Q: What surface of the target does the binder cover?

A: The target is a helix-turn-helix protein from Microbacterium. The binder, an antibody Fv, covers a helix rich in charged and polar side chains, the loop after it, and a few neighboring patches. All structures and outcomes here are computed predictions, not measurements.

Q: These are the starting sequences, numbered sequentially along each chain.

Target: MSPATDSAAWADFSSALGRRLQEARHDLNLTQEQVASASGISTFTYQKLENGESNPGTPANPRLHTIASLAKVLKIDIGDLVSPPPDEATAPDRRRAEV

Starting antibody: VH: EVQLQQSGAELVKPGASVKLSCTASGFSITKRAIHWVKQRPEQGLEWIGRIETKEGETKYDPKFQGKATITADTSSNTAYLQLSSLTSEDTAVYYCARLAVSRYWGQGTTLTVSS VL: DIVLTQSQKFMSTSVGDRVSVTCKASQNIGSELAWYQQKPGQSPKALIYSASRRASGVPDRFTGSGSGTDFTLTISNVQSEDLAEYFCQQLHGSPRTFGGGTKLEIK

The predicted pose of the binder on its target:
């Protein structure tokens, strides 16, 4: 497999994470602003997470602390948000987007 | 594979009650809300309400308060819609659905209320 | 309640054409709008979520656009199998509400 497979796997994972966040939020009838406020992040940051991208064309890579806060606010098991992990064994891009 | 399997068609008389069922497979109803939607040709799609079992909360469109009761049995992975005091206005196709990002719909249950 | 208005109840088009179905919300709903396709005798099928994101398995010829109050579903290169009714739905408020639908006929 080419090196691009690792980036594609992370992009797929980040997109799935965003969809799971949206589903959990809609199940609770919460707005994006309500979730962001309760999680201690900006609405803009939260919206990017639901889109799966920190910037156009750049998959989101949220901090574990952020994911843990979101799981608590959304009343969902953190494992349900991040499962399955990406297939590739290599680490995802370690640089975080400034958010 | 995610599926929502609904109970069969019903023919009932005015004044009666009916209980429609929706059994989920491929996911647990403890993890996602189940919505009920009514469809009539002239009125289009009308959201009745939803149940989520994490907090045990139901929400209804106010115009279905007192008409509809949504319940769930998590052990059978099944949601229910009970309709009371049936009139001809209740004749419709009723869908259960997941209406969030992962949008899955049951096949629909036709209810006919006829004297 | 948030009212969704699809001003065209019926539209007629030909294979290969481009058609746009509109949906107007009575208040700002951000991007919390979905589009569904319903063929006769079938359940609705998801096409678009979050105003512009295609559901899994939906062809590229279906695109969603808009935000706030004005939304559009565009079908490029219309195919005969696109004969259906198209509904918008908002997930911004409670109750969840639907547009009245637009029936697309293909000559």
């Amino acid at each position: 497999m080419s090196p691009a497979t690792d980036s594609a796997a992370w992009a797929d994972f980040s997109s799935a994470l965003g969809r799971r966040l949206q589903e959990a939020r809609h199940d609770l009838n919460l707005t994006q602003e309500q979730v962001a406020s309760a999680s201690g992040i900006s609405t803009f940051t939260y919206q990017k997470l639901e889109n799966g991208e920190s910037n156009p064309g750049t998959p989101a890579n949220p901090r574990l602390h952020t994911i843990a806060s979101l799981a608590k606010v959304l009343k969902i098991d953190i494992g349900d948000l991040v499962s399955p992990p990406p297939d590739e064994a290599t680490a995802p891009d370690r640089r975080r987007a400034e958010v | 594979e995610v599926q929502l399997q609904q109970s069969g068609a019903e023919l009932v008389k005015p004044g009666a009650s009916v209980k429609l069922s929706c059994t989920a497979s491929g996911f647990s109803i403890t993890k996602r809300a189940i919505h009920w939607v009514k469809q009539r040709p002239e009125q289009g799609l009308e959201w009745i309400g939803r149940i989520e079992t994490k907090e045990g909360e139901t929400k209804y469109d106010p115009k279905f308060q007192g008409k509809a009761t949504i319940t769930a049995d998590t052990s059978s992975n099944t949601a229910y819609l009970q309709l009371s005091s049936l009139t001809s206005e209740d004749t419709a196709v009723y869908y259960c659905a997941r209406l969030a990002v992962s949008r899955y719909w049951g096949q629909g249950t036709t209810l006919t209320v006829s004297s | 309640d948030i009212v969704l208005t699809q001003s065209q109840k019926f539209m007629s088009t030909s294979v290969g054409d481009r058609v746009s179905v509109t949906c107007k919300a009575s208040q700002n709903i951000g991007s919390e709008l979905a589009w569904y396709q319903q063929k006769p005798g079938q359940s609705p099928k998801a096409l678009i979520y979050s105003a512009s994101r295609r559901a899994s398995g939906v062809p590229d010829r279906f695109t969603g656009s808009g935000s706030g109050t004005d939304f559009t579903l565009t079908i490029s290169n219309v195919q005969s199998e696109d004969l259906a009714e198209y509904f918008c739905q908002q997930l911004h408020g409670s109750p969840r509400t639907f547009g009245g639908g637009t029936k697309l006929e293909i000559k």

The first mutant combines heavy-chain E52N and T58I in CDR-H2. Glu52 grazes target Asp27 and Leu28, while Thr58 has no steady contact. Is it worth synthesizing for tighter binding?

A: Probably not; predicted binding looks unchanged. Asn52 hydrogen-bonds to the Asp27 backbone and Ile58 stays out of contact. Heavy-chain Lys31 loses its salt bridge to target Asp80, perhaps offsetting the new bond. The starting antibody remains the working design.

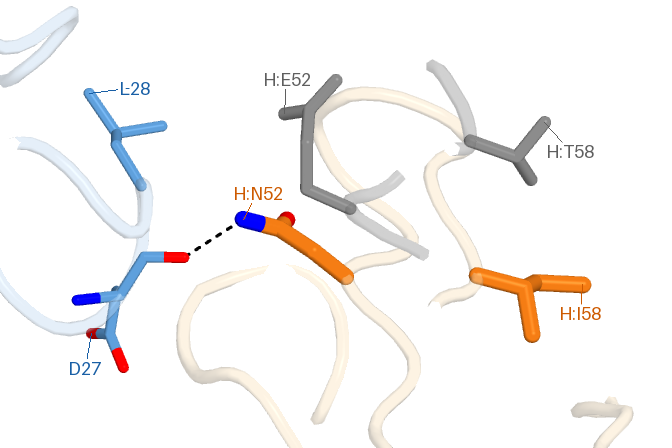
Heavy-chain E52N and T58I near target Asp27 and Leu28, with old side chains gray, new ones orange and target residues blue. The close-ups each come from a single predicted structure, whose polar contacts are dashed; the discussion ignores those that don't recur across predictions.

Q: Heavy-chain Lys54 rests against target Lys75, and heavy-chain Ala100, in CDR-H3, against Glu23 and His26. Is binding preserved with K54Y and A100N?

A: Yes, it is predicted to be essentially preserved. Both replacements keep those contacts, and Tyr54 adds a hydrogen bond to the Lys75 backbone. Both sites seem to tolerate these polar side chains, but neither substitution is kept.

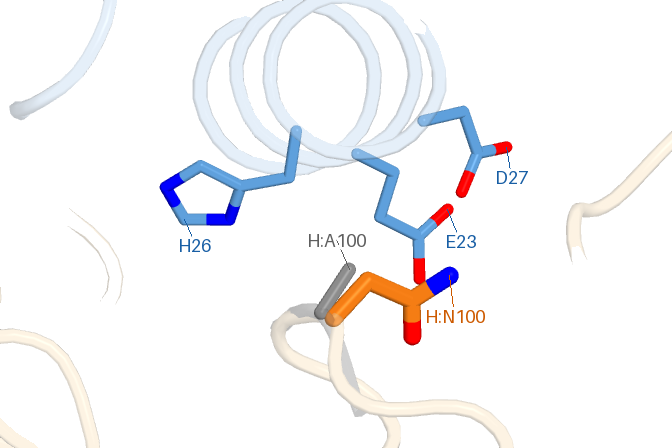
Heavy-chain A100N with target Glu23, His26 and Asp27.

Q: Light-chain Glu32, in CDR-L1, forms a salt bridge with target Arg25 and a hydrogen bond with His26. Would E32T bind better or worse than the working design?

A: Worse, by prediction, and no reliable binding pose emerges. Threonine is short and uncharged, so it probably cannot replace the carboxylate's pairing with Arg25. Glu32 stays.

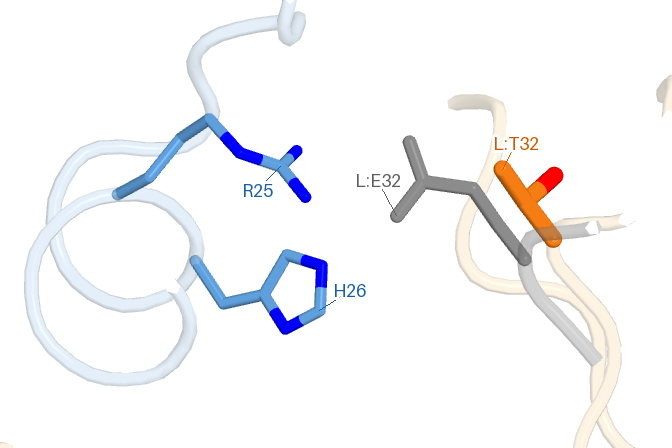
Light-chain E32T laid onto the earlier pose, with target Arg25 and His26.

Q: Heavy-chain Ser102 brushes target Glu23, and light-chain Leu91 lies against His26. How does predicted affinity change with heavy-chain S102R and light-chain L91F?

A: It falls, and the pair is dropped. The model cannot place this mutant confidently, so there are no contacts to read. Both side chains grow, making crowding plausible, though either could be responsible.

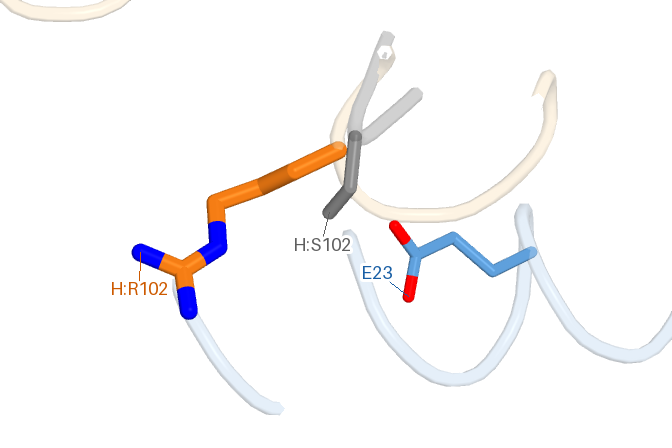
Heavy-chain S102R laid onto the earlier pose, with target Glu23.

Q: Heavy-chain Ala33 sits against target Asp27 and hydrogen-bonds to it through its backbone. Heavy-chain Arg98 forms a salt bridge with Glu23. Is the A33K, R98K mutant worth synthesizing?

A: No, it is predicted to bind far worse, with no dependable pose. Lysine might seem to suit Asp27, but a close backbone contact may leave no room for it. Lys98 keeps the charge yet changes the reach and hydrogen-bonding geometry. Their effects cannot be separated, and both are discarded.

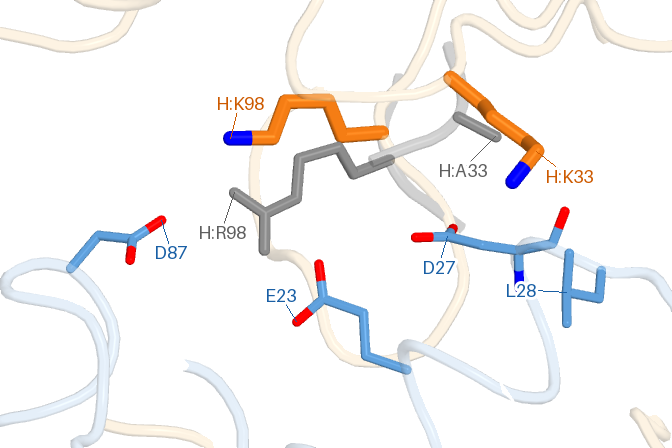
Heavy-chain A33K and R98K with target Glu23, Asp27, Leu28 and Asp87.

Q: Is binding preserved when heavy-chain E52N is paired with A100S? Glu52 skims target Asp27 and Leu28, and Ala100 contacts Glu23 and His26.

A: Preserved and improved, the model predicts. Ser100 keeps alanine's packing and adds a hydrogen bond to His26, a plausible benefit of a small hydroxyl. Asn52 makes only slight contact but removes a negative charge near Asp27. Either may contribute, and both enter the working design.

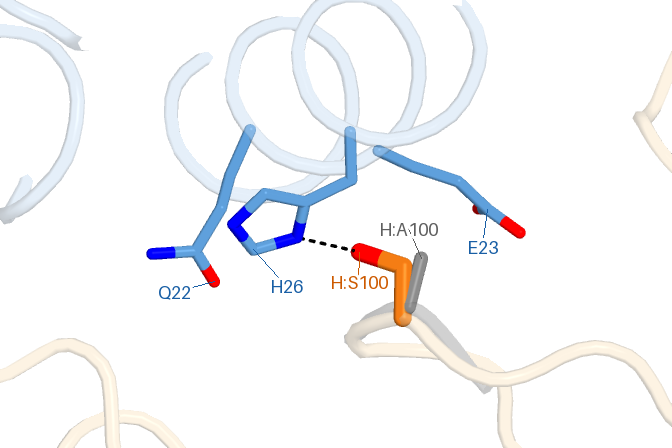
Heavy-chain A100S with target Gln22, Glu23 and His26.

Q: Heavy-chain Ser100 now has that His26 bond, and light-chain Arg53 hydrogen-bonds to the backbone of target Asn51. Would heavy-chain S100T with light-chain R53Y bind better or worse?

A: Far worse in the prediction, so neither is kept. Thr100 still touches Glu23 and His26 but loses the hydrogen bond. Tyr53 lies against Asn51 and bonds to target Glu53 instead. The pose shifts, and heavy-chain contacts with Gln22, Glu23 and Asn29 are lost. Threonine's branch or tyrosine's ring may be displacing the antibody.

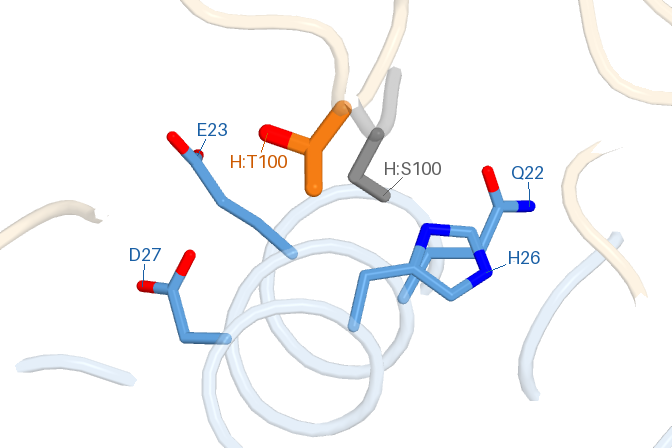
Heavy-chain S100T with target Gln22, Glu23, His26 and Asp27.

Q: Light-chain Glu32 engages target Arg25 and His26 but lies near the like-charged target Glu50. Light-chain Tyr49, in the framework, rests on Arg19. What do E32D and Y49V do to predicted affinity?

A: It falls, and the working design stands. Asp32 keeps both interactions, while Val49 has no steady contact. Light-chain Arg53 gives up its Asn51 bond and settles against Arg19. Losing the tyrosine ring is the likelier cause, though it is not tested alone.

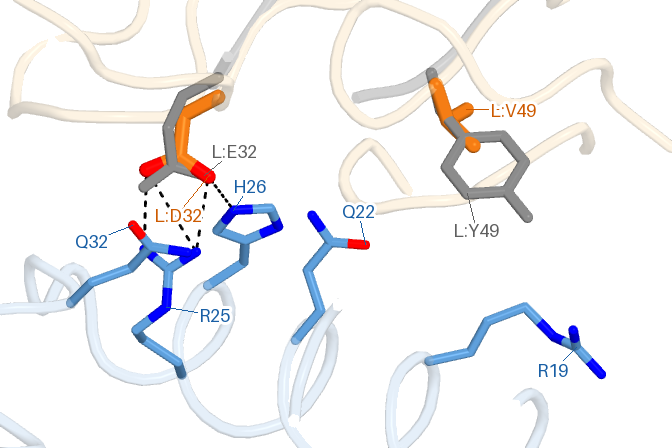
Light-chain E32D and Y49V with target Arg19, Gln22, Arg25, His26 and Gln32.

Q: Heavy-chain Lys31 and Arg98 form salt bridges with target Asp80 and Glu23, respectively. Is a mutant with K31W and R98E worth synthesizing?

A: No, predicted binding is far worse, and no convincing pose is found. Two positive charges facing acidic residues disappear, and Glu98 would probably repel Glu23. Both substitutions are set aside.

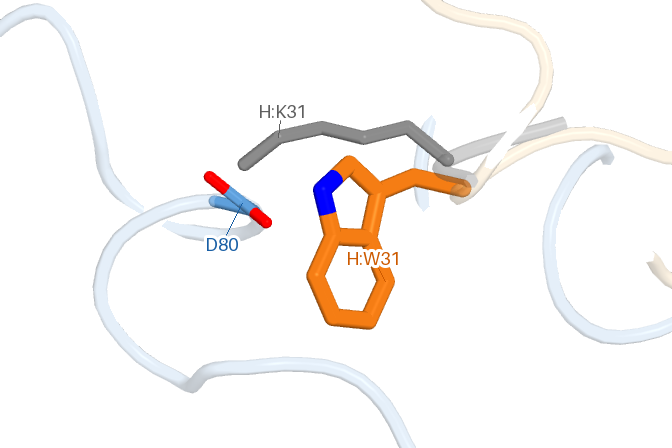
Heavy-chain K31W laid onto the earlier pose, with target Asp80.

Q: Heavy-chain Lys54 now only grazes target Lys75, Ile76 and Asp77, while heavy-chain Ser102 hydrogen-bonds to Glu23. Is binding preserved with K54N and S102H?

A: Essentially, yes, according to the prediction. Asn54 brushes Lys75, and His102 packs against Glu23 without the hydrogen bond. Heavy-chain Arg32 gains a salt bridge to Asp27 as heavy-chain Glu55 loses one to Lys75. These exchanges may balance, and neither substitution is adopted.

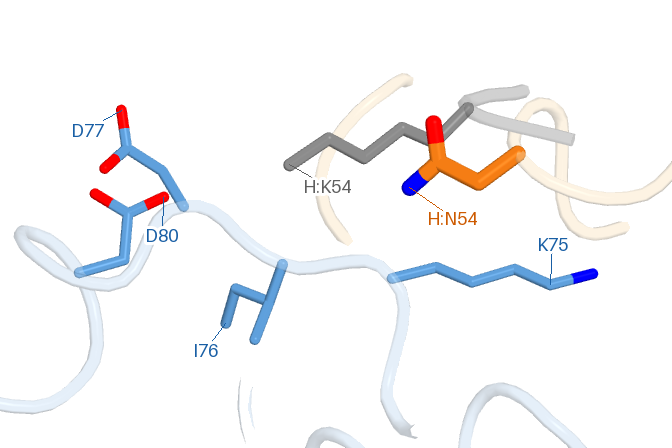
Heavy-chain K54N with target Lys75, Ile76, Asp77 and Asp80.

Q: In CDR-L3, light-chain His92 just reaches target Thr31, and Ser94 hydrogen-bonds to Asn29. Would H92Y with S94T bind better or worse than the working design?

A: Better, as modelled, and both are carried forward. Tyr92 packs against Thr31 and Thr94 retains the Asn29 bond, although heavy-chain Val101 loses contact with Arg19. The larger ring may cover the target's loop more fully, but the gain belongs to the pair.

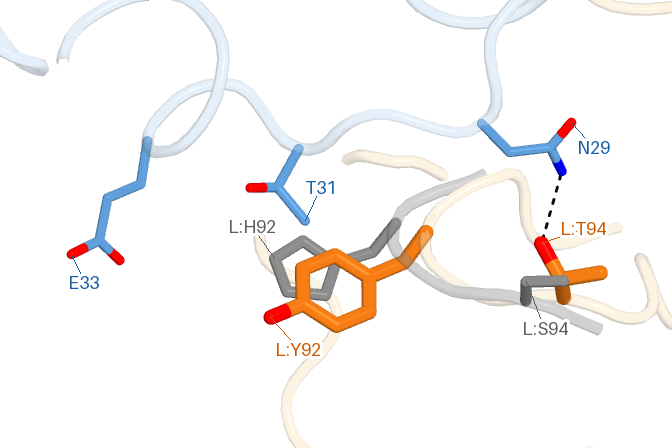
Light-chain H92Y and S94T with target Asn29, Thr31 and Glu33.

Q: Heavy-chain Arg32 forms salt bridges with target Glu23 and Asp27, and heavy-chain Ser100 contacts Glu23 and bonds to His26. How does predicted affinity respond to R32Y and S100Y?

A: It falls sharply, so both are rejected. Tyr32 lies against Arg20 and Glu23 but cannot form salt bridges, and Tyr100 loses His26. Heavy-chain Val101 and light-chain Tyr92 also lose their packing. Lost charge pairing and excess bulk against the helix could both contribute.

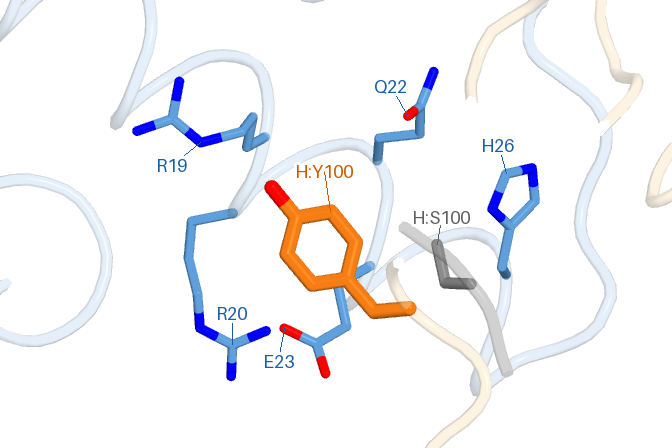
Heavy-chain S100Y with target Arg19, Arg20, Gln22, Glu23 and His26.

Q: Heavy-chain Arg103, in CDR-H3, has no steady target contact. Is R103F worth synthesizing?

A: Yes, likely worth it: predicted binding improves, and Phe103 joins the working design. It makes no steady contact either. In the heavy chain, Arg32 gains packing against target Asp27 and Val101 regains Arg19, while Lys54 and Arg98 lose salt bridges to Asp77 and Glu23. The contacts do not clearly explain the gain; an indirect effect on loop shape is possible.

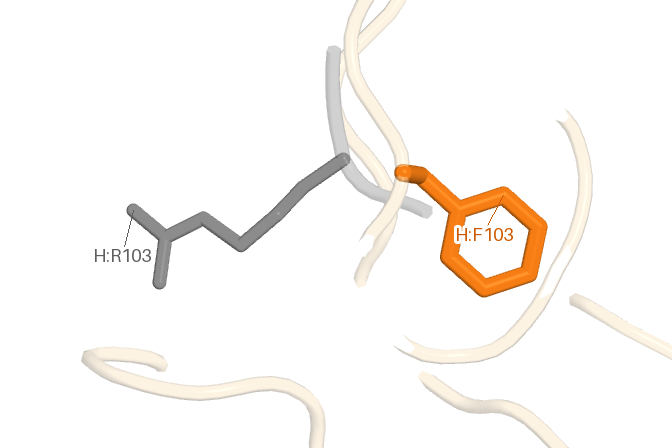
Heavy-chain R103F, with the old binder laid onto the new pose and no target residue close enough to draw.

Q: Heavy-chain Ser102 bonds to target Glu23 through both backbone and side chain, and light-chain Glu32 holds Arg25 and His26. Is binding preserved with heavy-chain S102R and light-chain E32D?

A: Yes, predicted binding is about the same, and the working design stays. Arg102 forms salt bridges with target Glu23 and Glu88 but approaches the positive Arg20, which may cancel the benefit. Asp32 keeps both partners. This points toward L91F and Y49V as the liabilities in the earlier pairs, although the backgrounds differ.

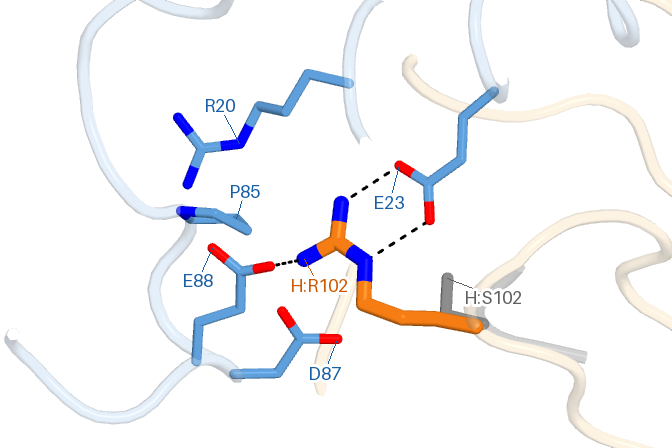
Heavy-chain S102R with target Arg20, Glu23, Pro85, Asp87 and Glu88.

Q: Heavy-chain S100A and F103R restore two starting residues. Ser100 contacts target Glu23 and bonds to His26, while Phe103 has no steady contact. Would this mutant bind better or worse?

A: Worse, by prediction, so neither reversion is kept. Ala100 retains the packing but lacks the hydroxyl for His26, Arg103 stays out of contact, and heavy-chain Arg32 stops packing against Asp27. Since R103F helps alone, its reversal could explain the decline, leaving serine's share uncertain.

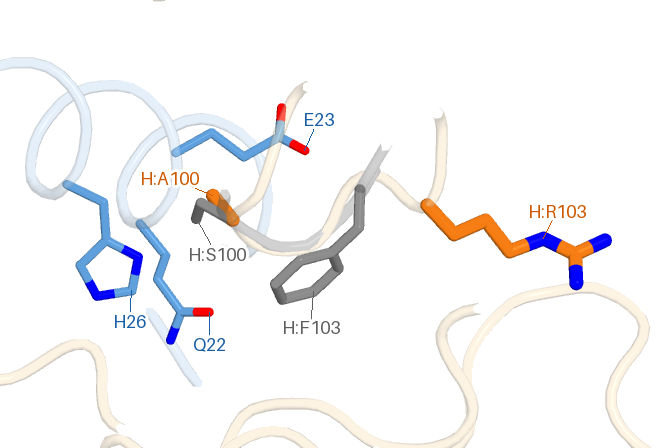
Heavy-chain S100A and F103R with target Gln22, Glu23 and His26.

Q: Which design comes out best overall?

A: The one carrying heavy-chain E52N, A100S and R103F with light-chain H92Y and S94T. It has a confidently modelled interface and is predicted to bind far better than the start.

Final antibody: VH: EVQLQQSGAELVKPGASVKLSCTASGFSITKRAIHWVKQRPEQGLEWIGRINTKEGETKYDPKFQGKATITADTSSNTAYLQLSSLTSEDTAVYYCARLSVSFYWGQGTTLTVSS VL: DIVLTQSQKFMSTSVGDRVSVTCKASQNIGSELAWYQQKPGQSPKALIYSASRRASGVPDRFTGSGSGTDFTLTISNVQSEDLAEYFCQQLYGTPRTFGGGTKLEIK

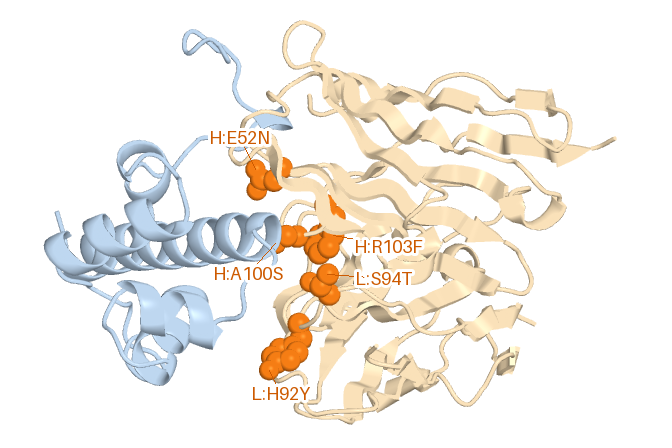
The final complex, with the target pale blue, the binder pale orange and side chains that differ from the start as orange spheres.

Q: What does this target want from a binder?

A: The predictions favor charge pairing along its helix: heavy-chain Arg32 facing target Glu23 and Asp27, and an acidic residue at light-chain 32 facing Arg25. Near His26, they favor a compact polar residue at heavy-chain 100, ideally serine, along with light-chain Leu91 and Arg96. Heavy-chain Ala33 stays small against Asp27, and heavy-chain Val101 covers Arg19, Gln22 and Glu23.

Around that core, the favored design places light-chain Tyr92 on target Thr31, a light-chain Thr94 hydroxyl at Asn29, neutral heavy-chain Asn52 by Asp27, and heavy-chain Lys31 at Asp80. Heavy-chain Phe103 is preferred to arginine despite making no steady contact, while heavy-chain 54 and 102 appear tolerant.

The clearest thing to avoid is losing the acid at light-chain 32. On the weaker evidence of paired substitutions, the predictions also disfavor bulk at heavy-chain 33 or light-chain 91, branched or aromatic residues at heavy-chain 100, and replacing heavy-chain Lys31, Arg32 or Arg98, or light-chain Tyr49 or Arg53.